# Redesigning a Three-Helix Minibinder Against Phosphohistidine Phosphatase

The target is phosphohistidine phosphatase from Actinomycetota.

Target sequence: MADPISPIRTLLLMRHAKSDYPDGVADHDRPLAARGIREAGLAGDWIRANIAAVDAVLCSTATRTRQTLERTGIDAPVQFAERIYDARPGTVIDEINGVSSRFGTDPSTVLLIGHEPAMSAVALGLADGSNPTAAASISLKFPTSAIAVLRVNSSWDQLALGGATLVRFHVPR

Starting binder, the first baseline: MSRLGQAQSTAEFIAFSNELKKSLEGAEEFKRFAEENAARLFETNPSLYRIMREFAEDFVEQFGISL

Co-folded model of the target and the binder:
């Protein structure tokens, strides 16, 4: 349990935006489609309007996640992590656990841009069960560009299963 | 054997899937492949499974088919 005056920590889990499938391009290098460019911009607008400023970004090395970040217009320190590409959920949680050490700070709002099925599994696994409506929506589908917003109930290095409150699930349209 | 089952790389799978997106008949062929292979790919080739699931989203949106 956090102490009575713990800082608020917010985790944003975002699935990359809609991607294109050009012939002859390996999966890691697939770019965004035009729809994805537009929706990543809408996601960035939503974050700026509804969330405190992002102050650390963990992003998969895939082209589509890098382009998603770019199109959100979020201006924050970024660490690109190959381990988030095709990651199992536990690997994603390990990356989040290391965020303070990686950035040399204790960030208040962390954005992670990754892939399915890990975005769903991490969001649902970290959730403490207090928002069954949002959890049901995530269980049904985590669309491209969608954002799960979690309030972290511990330090980043102690975040574990059940350790966050799922505040909101947003699909930019 | 379907062309999707003959793909020897993710690039080939993508190219074959792009061809199938051109018609409802192709979409139904993709649906049959996904239904027949999802469990196997989930266990043996997670990267290809993910690509297949991403393509399935396109087929659902474009053709209204259930996957």
């Amino acid at each position: 349990m956090a102490d009575p005056i713990s800082p608020i920590r917010t985790l944003l889990l975002m699935r990359h935006a809609k991607s294109d499938y050009p012939d002859g391009v390996a999966d890691h290098d697939r770019p965004l489609a035009a729809r994805g460019i537009r929706e990543a911009g809408l996601a960035g607008d939503w974050i700026r309007a509804n969330i405190a400023a992002v102050d650390a970004v963990l992003c998969s090395t895939a082209t589509r996640t890098r382009q998603t970040l770019e199109r959100t217009g979020i201006d924050a320190p970024v660490q690109f992590a190959e381990r988030i590409y095709d990651a199992r959920p536990g690997t994603v949680i390990d990356e989040i656990n290391g965020v303070s050490s990686r950035f040399g700070t204790d960030p208040s709002t962390v954005l992670l841009i990754g892939h399915e099925p890990a975005m769903s599994a991490v969001a649902l696994g970290l959730a403490d069960g207090s928002n069954p409506t949002a959890a049901a929506s995530i269980s049904l589908k985590f669309p491209t560009s969608a954002i799960a917003v979690l309030r972290v109930n511990s330090s980043w290095d102690q975040l574990a299963l059940g350790g966050a409150t799922l505040v909101r699930f947003h699909v930019p349209r | 054997m379907s062309r999707l089952g003959q793909a020897q790389s993710t690039a080939e799978f993508i190219a074959f899937s792009n061809e199938l997106k051109k018609s409802l008949e192709g979409a139904e062929e993709f649906k049959r492949f996904a239904e027949e292979n999802a469990a196997r790919l989930f266990e043996t080739n997670p990267s290809l499974y993910r690509i297949m699931r991403e393509f399935a989203e396109d087929f659902v949106e474009q053709f209204g088919i259930s996957l």

Every structure here was generated by a model and every binding effect was predicted from those modelled interfaces; nothing was measured.

## F55->M

F55 sat on the binder's helix 3, where its aromatic ring packed against the target's loop residue Y21. The mutation swapped that ring for methionine's flexible, unbranched chain.

Change: F55->M. Predicted effect on the binder's hold on the target: much tighter. This design became the new baseline.

M55 still packed on the target's Y21. The new contacts appeared on the binder's helix 1: the T10 side chain formed an H-bond to the backbone of the target's D27 and packed on that residue, and I14 reached D27 too. Perhaps the more flexible side chain let the helices settle closer to the target, though the contacts alone can't prove it.

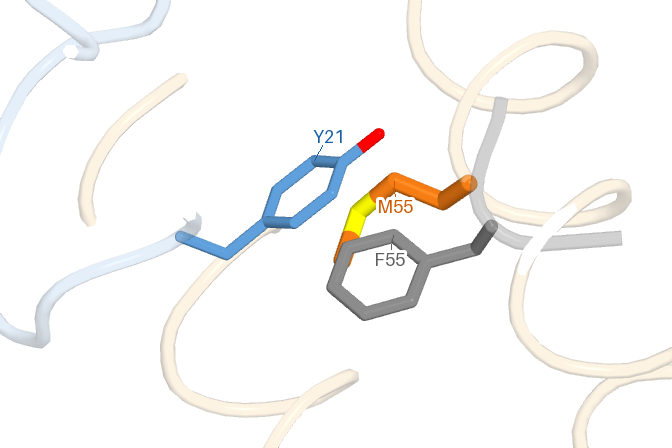
Close-up of F55->M, with the old side chain in gray, the new one in orange and the target's Y21 in blue. Dashes in these pictures mark polar contacts in a single prediction; the text follows the consensus of the predictions, so the two can differ.

## I14->S

I14, on the binder's helix 1, packed on three target residues: Y21, D27 and R30. The mutation replaced this greasy side chain with a small polar one.

Against the baseline, the I14->S variant was predicted to lose on affinity, and by a wide margin. The baseline stayed as it was.

The model gave no trustworthy placement for S14, so its contacts can't be read. The likely reason is that serine is too small and too polar to replace the hydrophobic packing of isoleucine.

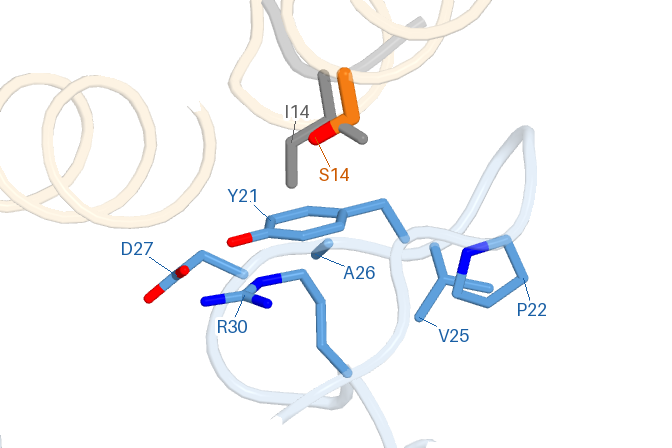
Close-up of I14->S, with the target's Y21, P22, V25, A26, D27 and R30.

## E54->Y

E54 sat mid-interface on the binder's helix 3. It formed salt bridges with the target's R30 and R64, at the price of lying near the like-charged D27. The mutation removed the negative charge and added a large aromatic ring.

Taken on its own, E54->Y appeared in the predictions to disfavor binding strongly. The baseline was kept.

Y54 did find partners: its side chain formed an H-bond to the backbone of the target's E116, and its own backbone formed one to Y21. Meanwhile, the binder's I14 no longer packed on D27. The new H-bonds probably did not make up for two lost salt bridges.

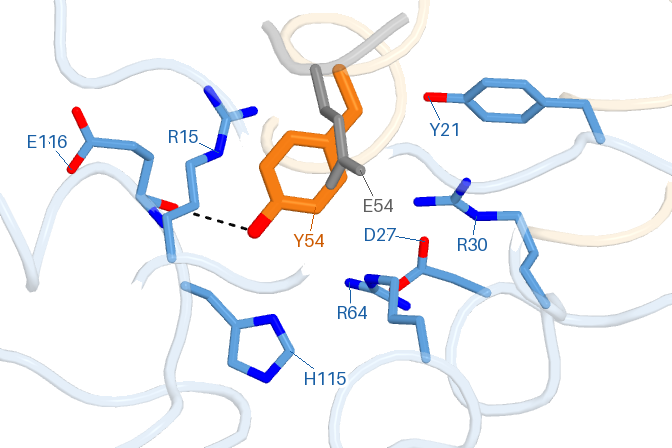
Close-up of E54->Y, with the target's R15, Y21, D27, R30, R64, H115 and E116.

## T10->Y with E57->Q

This design carried two mutations. T10, on the binder's helix 1, formed a side-chain H-bond to the backbone of the target's D27 and packed on it. E57, on helix 3, formed a salt bridge with the target's R15. Tyrosine is far bulkier than threonine, and glutamine keeps glutamate's approximate size but not its charge.

Change: T10->Y and E57->Q. Predicted effect on the binder's hold on the target: much looser. The baseline did not change.

Neither new side chain was placed with confidence. Extra bulk at 10 and lost charge at 57 could each have hurt, and this design can't separate them.

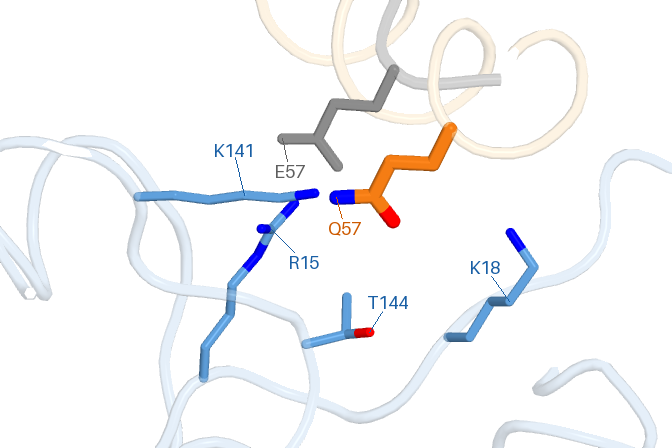
Close-up of E57->Q, with the target's R15, K18, K141 and T144.

## R50->S

R50, on the binder's helix 3, was busy. It formed salt bridges with the target's D27 and D86, made an H-bond to Y85, and packed on Y85 and E116. Its one visible drawback was the nearby like charge of the target's R64. Serine is short and uncharged.

Against the baseline, the R50->S variant was predicted to lose on affinity by a large amount, so it was not carried forward.

S50 kept only an H-bond to the target's D86. Elsewhere, the binder's E54 gained a backbone H-bond to Y21, while I14 lost its packing on D27. The simplest inference is that serine could not replace arginine's charge and reach.

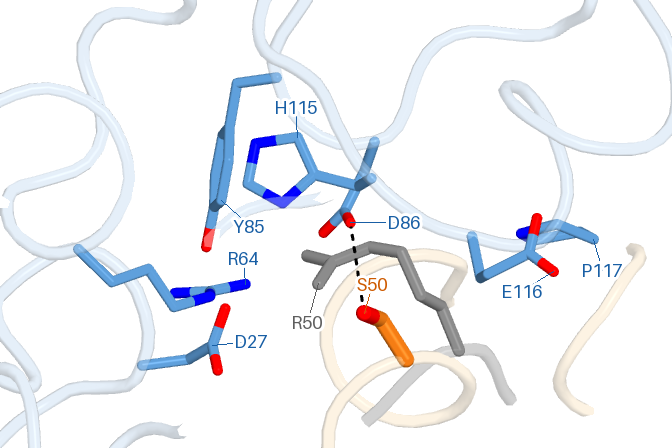
Close-up of R50->S, with the target's D27, R64, Y85, D86, H115, E116 and P117.

## T10->H

Here position 10 changed alone. In the baseline, T10 still held the backbone of the target's D27 through its side chain and packed on the same residue. Histidine is also polar, but larger and ringed.

Taken on its own, T10->H appeared to disfavor binding, a plain loss by prediction rather than a drastic one. The baseline stayed in place.

H10 made no lasting contact with the target, and the binder's I14 stopped packing on R30. Histidine can form H-bonds, so polarity was not the obvious problem; its larger size may have suited this spot poorly.

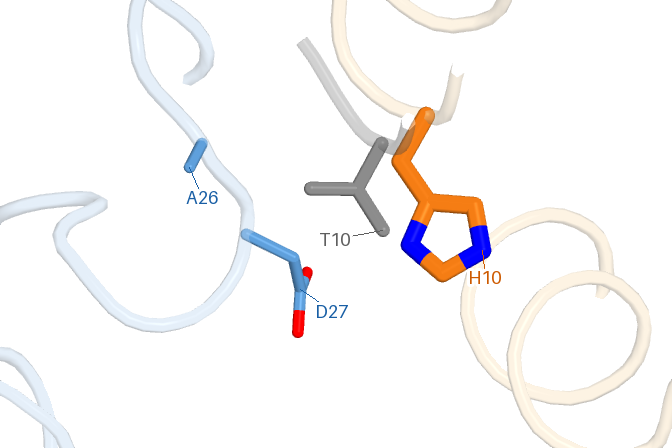
Close-up of T10->H, with the target's A26 and D27.

## I14->V

This mutation returned to I14 and its packing on the target's Y21, D27 and R30. Valine is hydrophobic and branched like isoleucine, but one carbon shorter, so it asked a finer question than serine did.

Change: I14->V. Predicted effect on the binder's hold on the target: much looser. The baseline was unchanged.

V14 could not be placed reliably, so there are no new contacts to compare. Serine and valine are both smaller than isoleucine, which suggests that filling the space matters here. Still, the size of the predicted loss is surprising for a single carbon.

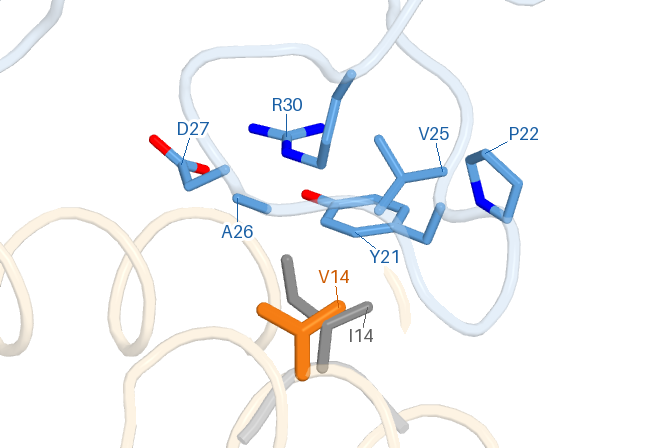
Close-up of I14->V, laid onto the earlier design's pose, with the target's Y21, P22, V25, A26, D27 and R30.

## N18->F

N18 sat on the binder's helix 1, a little further along than I14. Its side chain formed H-bonds to the backbone of the target's Y21 and to D23. Phenylalanine offered a large hydrophobic ring instead.

Against the baseline, the N18->F variant was predicted to lose on affinity, again heavily. The baseline held.

The modelled position of F18 was too uncertain to interpret. A sensible inference is that phenylalanine's side chain cannot form the H-bonds that asparagine supplied.

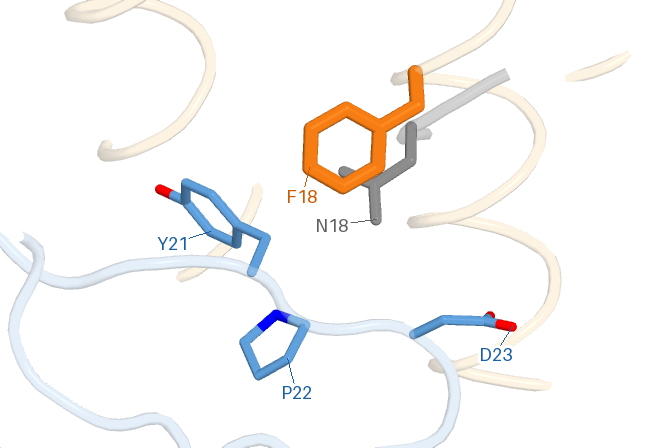
Close-up of N18->F, with the target's Y21, P22 and D23.

## I51->L

I51, on the binder's helix 3, packed on the target's D27. Leucine has the same atoms as isoleucine, with the branch moved one carbon further out, so neither size nor polarity changed much.

Taken on its own, I51->L appeared to favor binding, a plain predicted gain. This design became the new baseline.

L51 still packed on the target's D27, while the binder's I14 lost its own contact with that residue. The listed contacts therefore don't explain the gain. A better fit of the side chain's shape is possible, but it remains a guess.

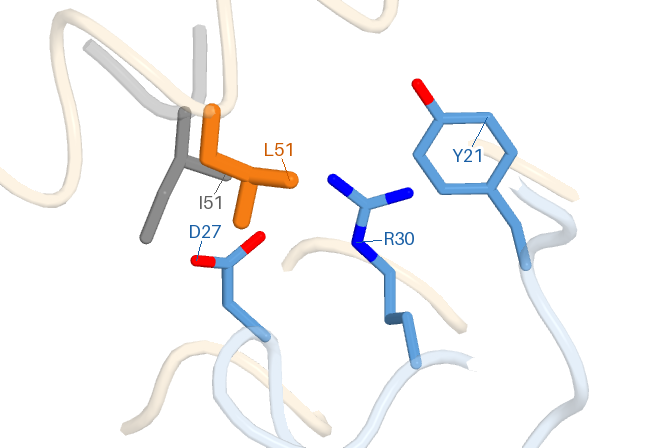
Close-up of I51->L, with the target's Y21, D27 and R30.

## R3->K

R3 lay in the loop near the start of the binder and had no lasting contact with the target. Lysine kept the positive charge.

Change: R3->K. Predicted effect on the binder's hold on the target: neither tighter nor looser, to any meaningful degree. The baseline stayed as it was.

K3 touched nothing steadily either. A charge-preserving swap away from the interface would be expected to matter little.

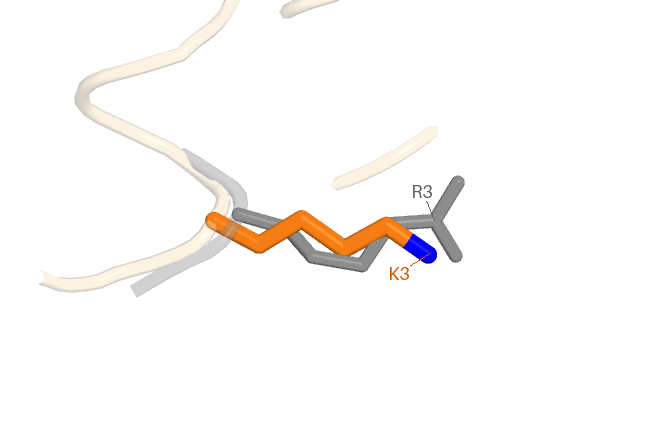
Close-up of R3->K, with no target residue near enough to be drawn.

## P46->Y with R50->S

Both mutations were on the binder's helix 3. P46 had no steady contact with the target. R50 now formed a salt bridge with the target's D86, packed on it, and made a side-chain H-bond to the backbone of Y85. The pair put a large aromatic ring at 46 and brought back the short serine at 50.

Against the baseline, the P46->Y, R50->S variant was predicted to win on affinity, by a plain margin. It became the new baseline.

Y46 packed on the target's D86, A87, R88 and P117, while S50 made only light contact with D86, E116 and P117. The binder's F42, on helix 2, also gained a backbone H-bond to R88. R50->S had been predicted to be costly alone on an earlier baseline, so Y46's broad packing may have compensated, but P46->Y was never tested by itself.

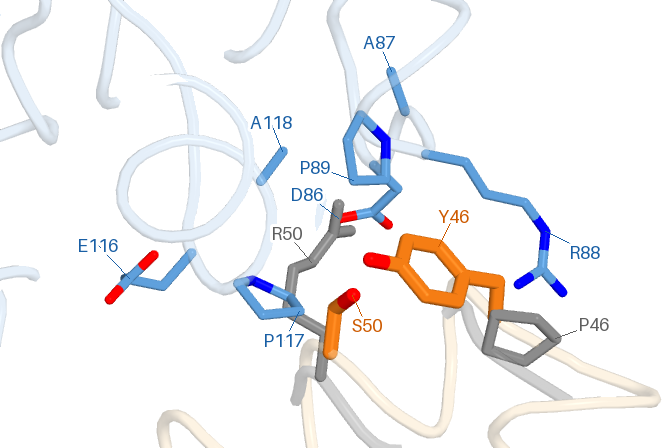
Close-up of P46->Y and R50->S, with the target's D86, A87, R88, P89, E116, P117 and A118.

## S47->Q with D58->T

Two helix 3 positions changed together. The binder's S47 packed on the target's D86, and D58 formed a salt bridge with K18. Glutamine is longer than serine; threonine is polar but carries no charge.

Taken together, S47->Q and D58->T appeared in the predictions to disfavor binding strongly. The baseline was retained.

Neither replacement had a dependable modelled position. Losing the negative charge opposite K18 is one plausible cause, and crowding by the longer glutamine is another; this pairing can't tell them apart.

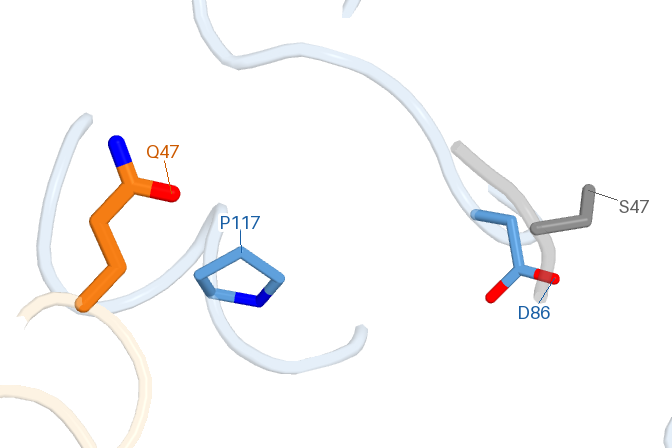
Close-up of S47->Q, laid onto the earlier design's pose, with the target's D86 and P117.

## D58->I

This design tested position 58 alone. D58 still formed its salt bridge with the target's K18, and isoleucine replaced that charge with a hydrophobic side chain.

Change: D58->I. Predicted effect on the binder's hold on the target: much looser. The baseline did not move.

I58 had no reliable placement. The likely reason is that an uncharged side chain cannot pair with lysine, which would also fit the result of the design carrying threonine here.

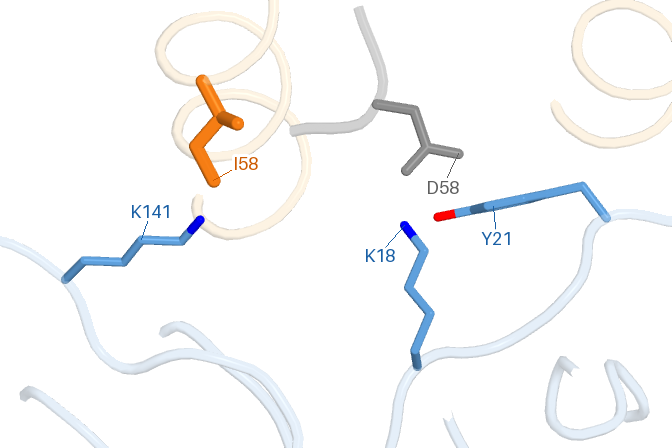
Close-up of D58->I, laid onto the earlier design's pose, with the target's K18, Y21 and K141.

## E61->A

E61 sat towards the end of the binder's helix 3 and formed a salt bridge with the target's R35. Alanine removed both the charge and most of the side chain.

Against the baseline, the E61->A variant was predicted to tie on affinity. The baseline therefore remained.

A61 made no steady contact with the target, so the salt bridge was lost at little predicted cost. The inference is that this particular charge pair adds little, a reminder that a visible contact is not always an important one.

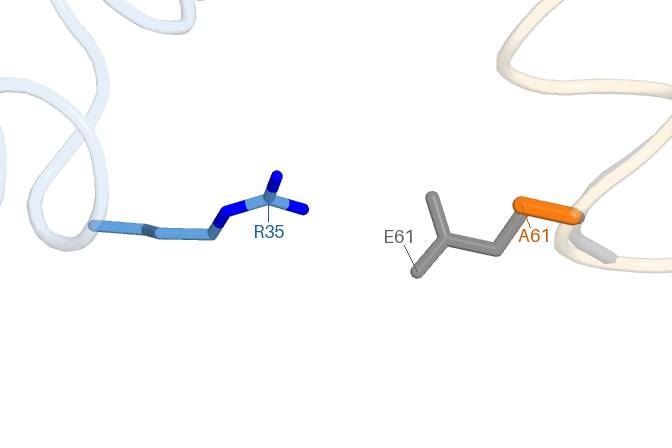
Close-up of E61->A, with the target's R35.

## S50->Y with E54->D

S50 only grazed the target's D86, E116 and P117. One helical turn along, the binder's E54 held R30 and R64 through salt bridges, with the like-charged D27 close by. The mutations placed a large ring at 50 and shortened the acid at 54 by one carbon.

Taken together, S50->Y and E54->D appeared to disfavor binding strongly, by prediction. The baseline was kept.

Y50 packed on the target's D86, H115, E116 and P117, and its side chain formed an H-bond to the backbone of A87. D54 paired with R15 and R30 but not R64, and its backbone formed an H-bond to Y21. With so many contacts present, the list doesn't explain the loss, nor does it show which mutation was responsible.

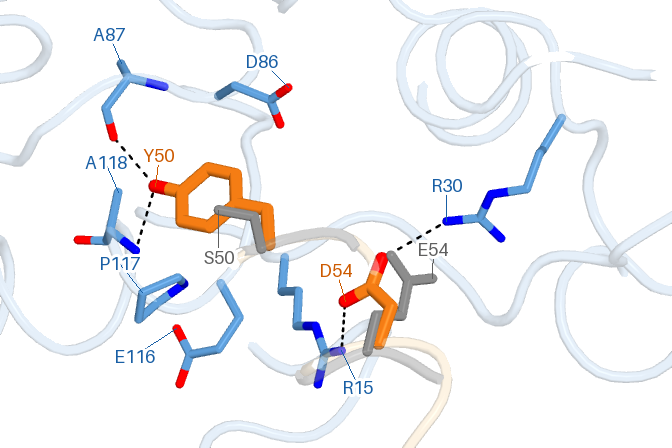
Close-up of S50->Y and E54->D, with the target's R15, R30, D86, A87, E116, P117 and A118.

## Y46->L with E61->K

Y46 packed on the target's D86, A87, R88 and P117, and E61 formed its salt bridge with R35. Leucine is hydrophobic but lacks an aromatic ring; lysine reversed the charge at 61.

Change: Y46->L and E61->K. Predicted effect on the binder's hold on the target: much looser. The baseline carried on unchanged.

Neither new side chain could be located with confidence. Losing the ring may have hurt, and so may a positive charge facing the target's R35. The earlier tie for E61->A covers only the loss of the negative charge, not its reversal, so the blame stays shared.

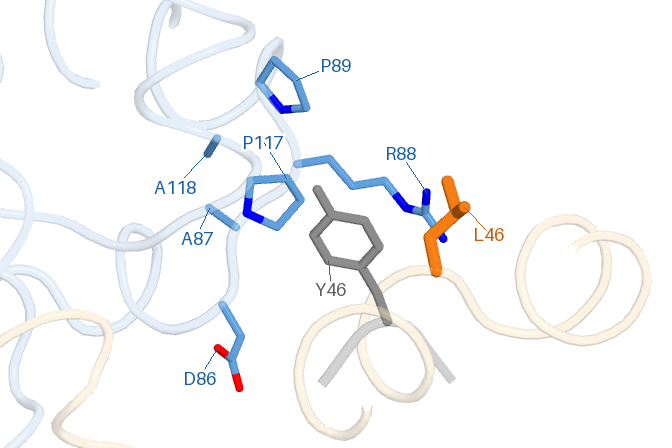
Close-up of Y46->L, laid onto the earlier design's pose, with the target's D86, A87, R88, P89, P117 and A118.

## E54->Y, on the newer baseline

This mutation had been tried before, but its surroundings on the binder now included L51, Y46 and S50. E54 still bridged to the target's R30 and R64 and still lay near D27.

Against the baseline, the E54->Y variant was predicted to lose on affinity by a wide margin. The baseline stood.

Y54 packed on the target's H115 and E116, and its side chain formed an H-bond to the backbone of E116. As before, tyrosine found contacts but could not supply the negative charge that pairs with two arginines, which is the likeliest reason.

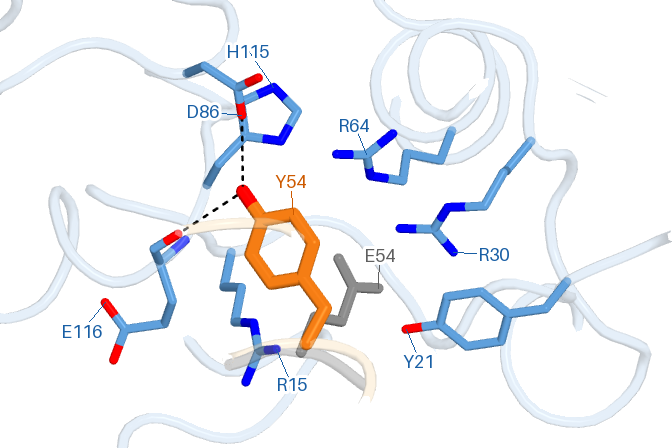
Close-up of E54->Y, with the target's R15, Y21, R30, R64, D86, H115 and E116.

## E57->W

E57, on the binder's helix 3, formed a salt bridge with the target's R15. Tryptophan exchanged that charge for the largest aromatic side chain.

Taken on its own, E57->W appeared to disfavor binding, a plain but not extreme predicted loss. The baseline was not replaced.

W57 packed on the target's K141, and the neighboring D58 gained packing on Y21 and an H-bond to it. However, the binder's E54 lost its salt bridge with R64. The new contacts probably did not repay the loss of charge pairing.

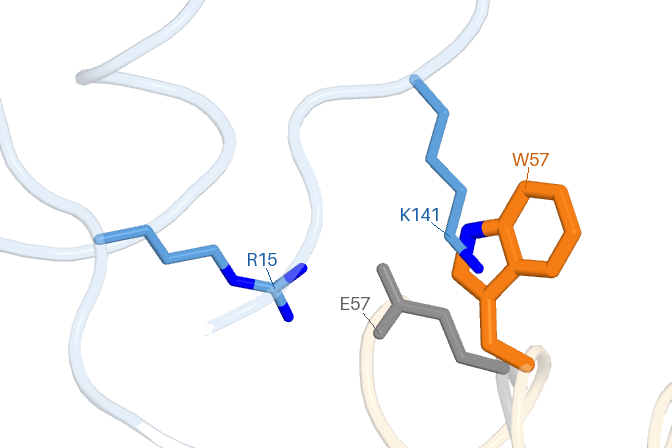
Close-up of E57->W, with the target's R15 and K141.

## The final design

The best design was the baseline set by P46->Y with R50->S. It carried four changes from the start: P46->Y, R50->S, I51->L and F55->M. It was predicted to bind far better than the starting binder.

Final binder sequence: MSRLGQAQSTAEFIAFSNELKKSLEGAEEFKRFAEENAARLFETNYSLYSLMREMAEDFVEQFGISL

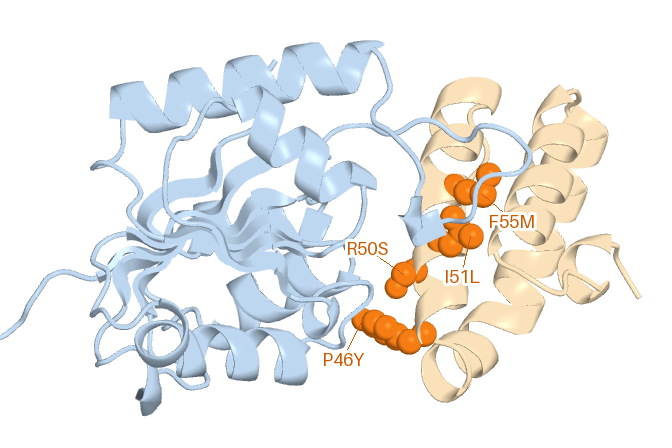
The whole final complex, with the target in pale blue, the binder in pale orange and the side chains that differ from the start as orange spheres.

## What this target wants from a binder

The predictions favor a negatively charged face on helix 3, because the target presents R15, K18, R30 and R64 there. Glutamate at 54 has the strongest support, since tyrosine lost heavily on two baselines; aspartate was tried only alongside another mutation. Aspartate at 58 and glutamate at 57 also look worth keeping. E61, facing R35, seems dispensable, though reversing its charge was never tested alone.

Around the target's Y21 and D27, the predictions favor well-fitted hydrophobic side chains: isoleucine at 14, leucine at 51 and methionine at 55. Position 14 looks especially strict, as even valine lost heavily. Nearby, small or polar side chains suit helix 1, with threonine at 10 and asparagine at 18 both forming H-bonds to the target's backbone. Larger rings at these two positions are best avoided.

By the target's D86, A87, R88 and P117, tyrosine at 46 combined with serine at 50 is favored as a pair. Serine at 50 without that tyrosine looked costly on an earlier baseline, and the separate contribution of Y46 is unknown. S47 is best left alone for now, since its only replacement came with a change at 58.

The broader lesson is to protect charge pairs and snug packing before chasing new contacts. Several variants gained plausible contacts and were still predicted to bind worse.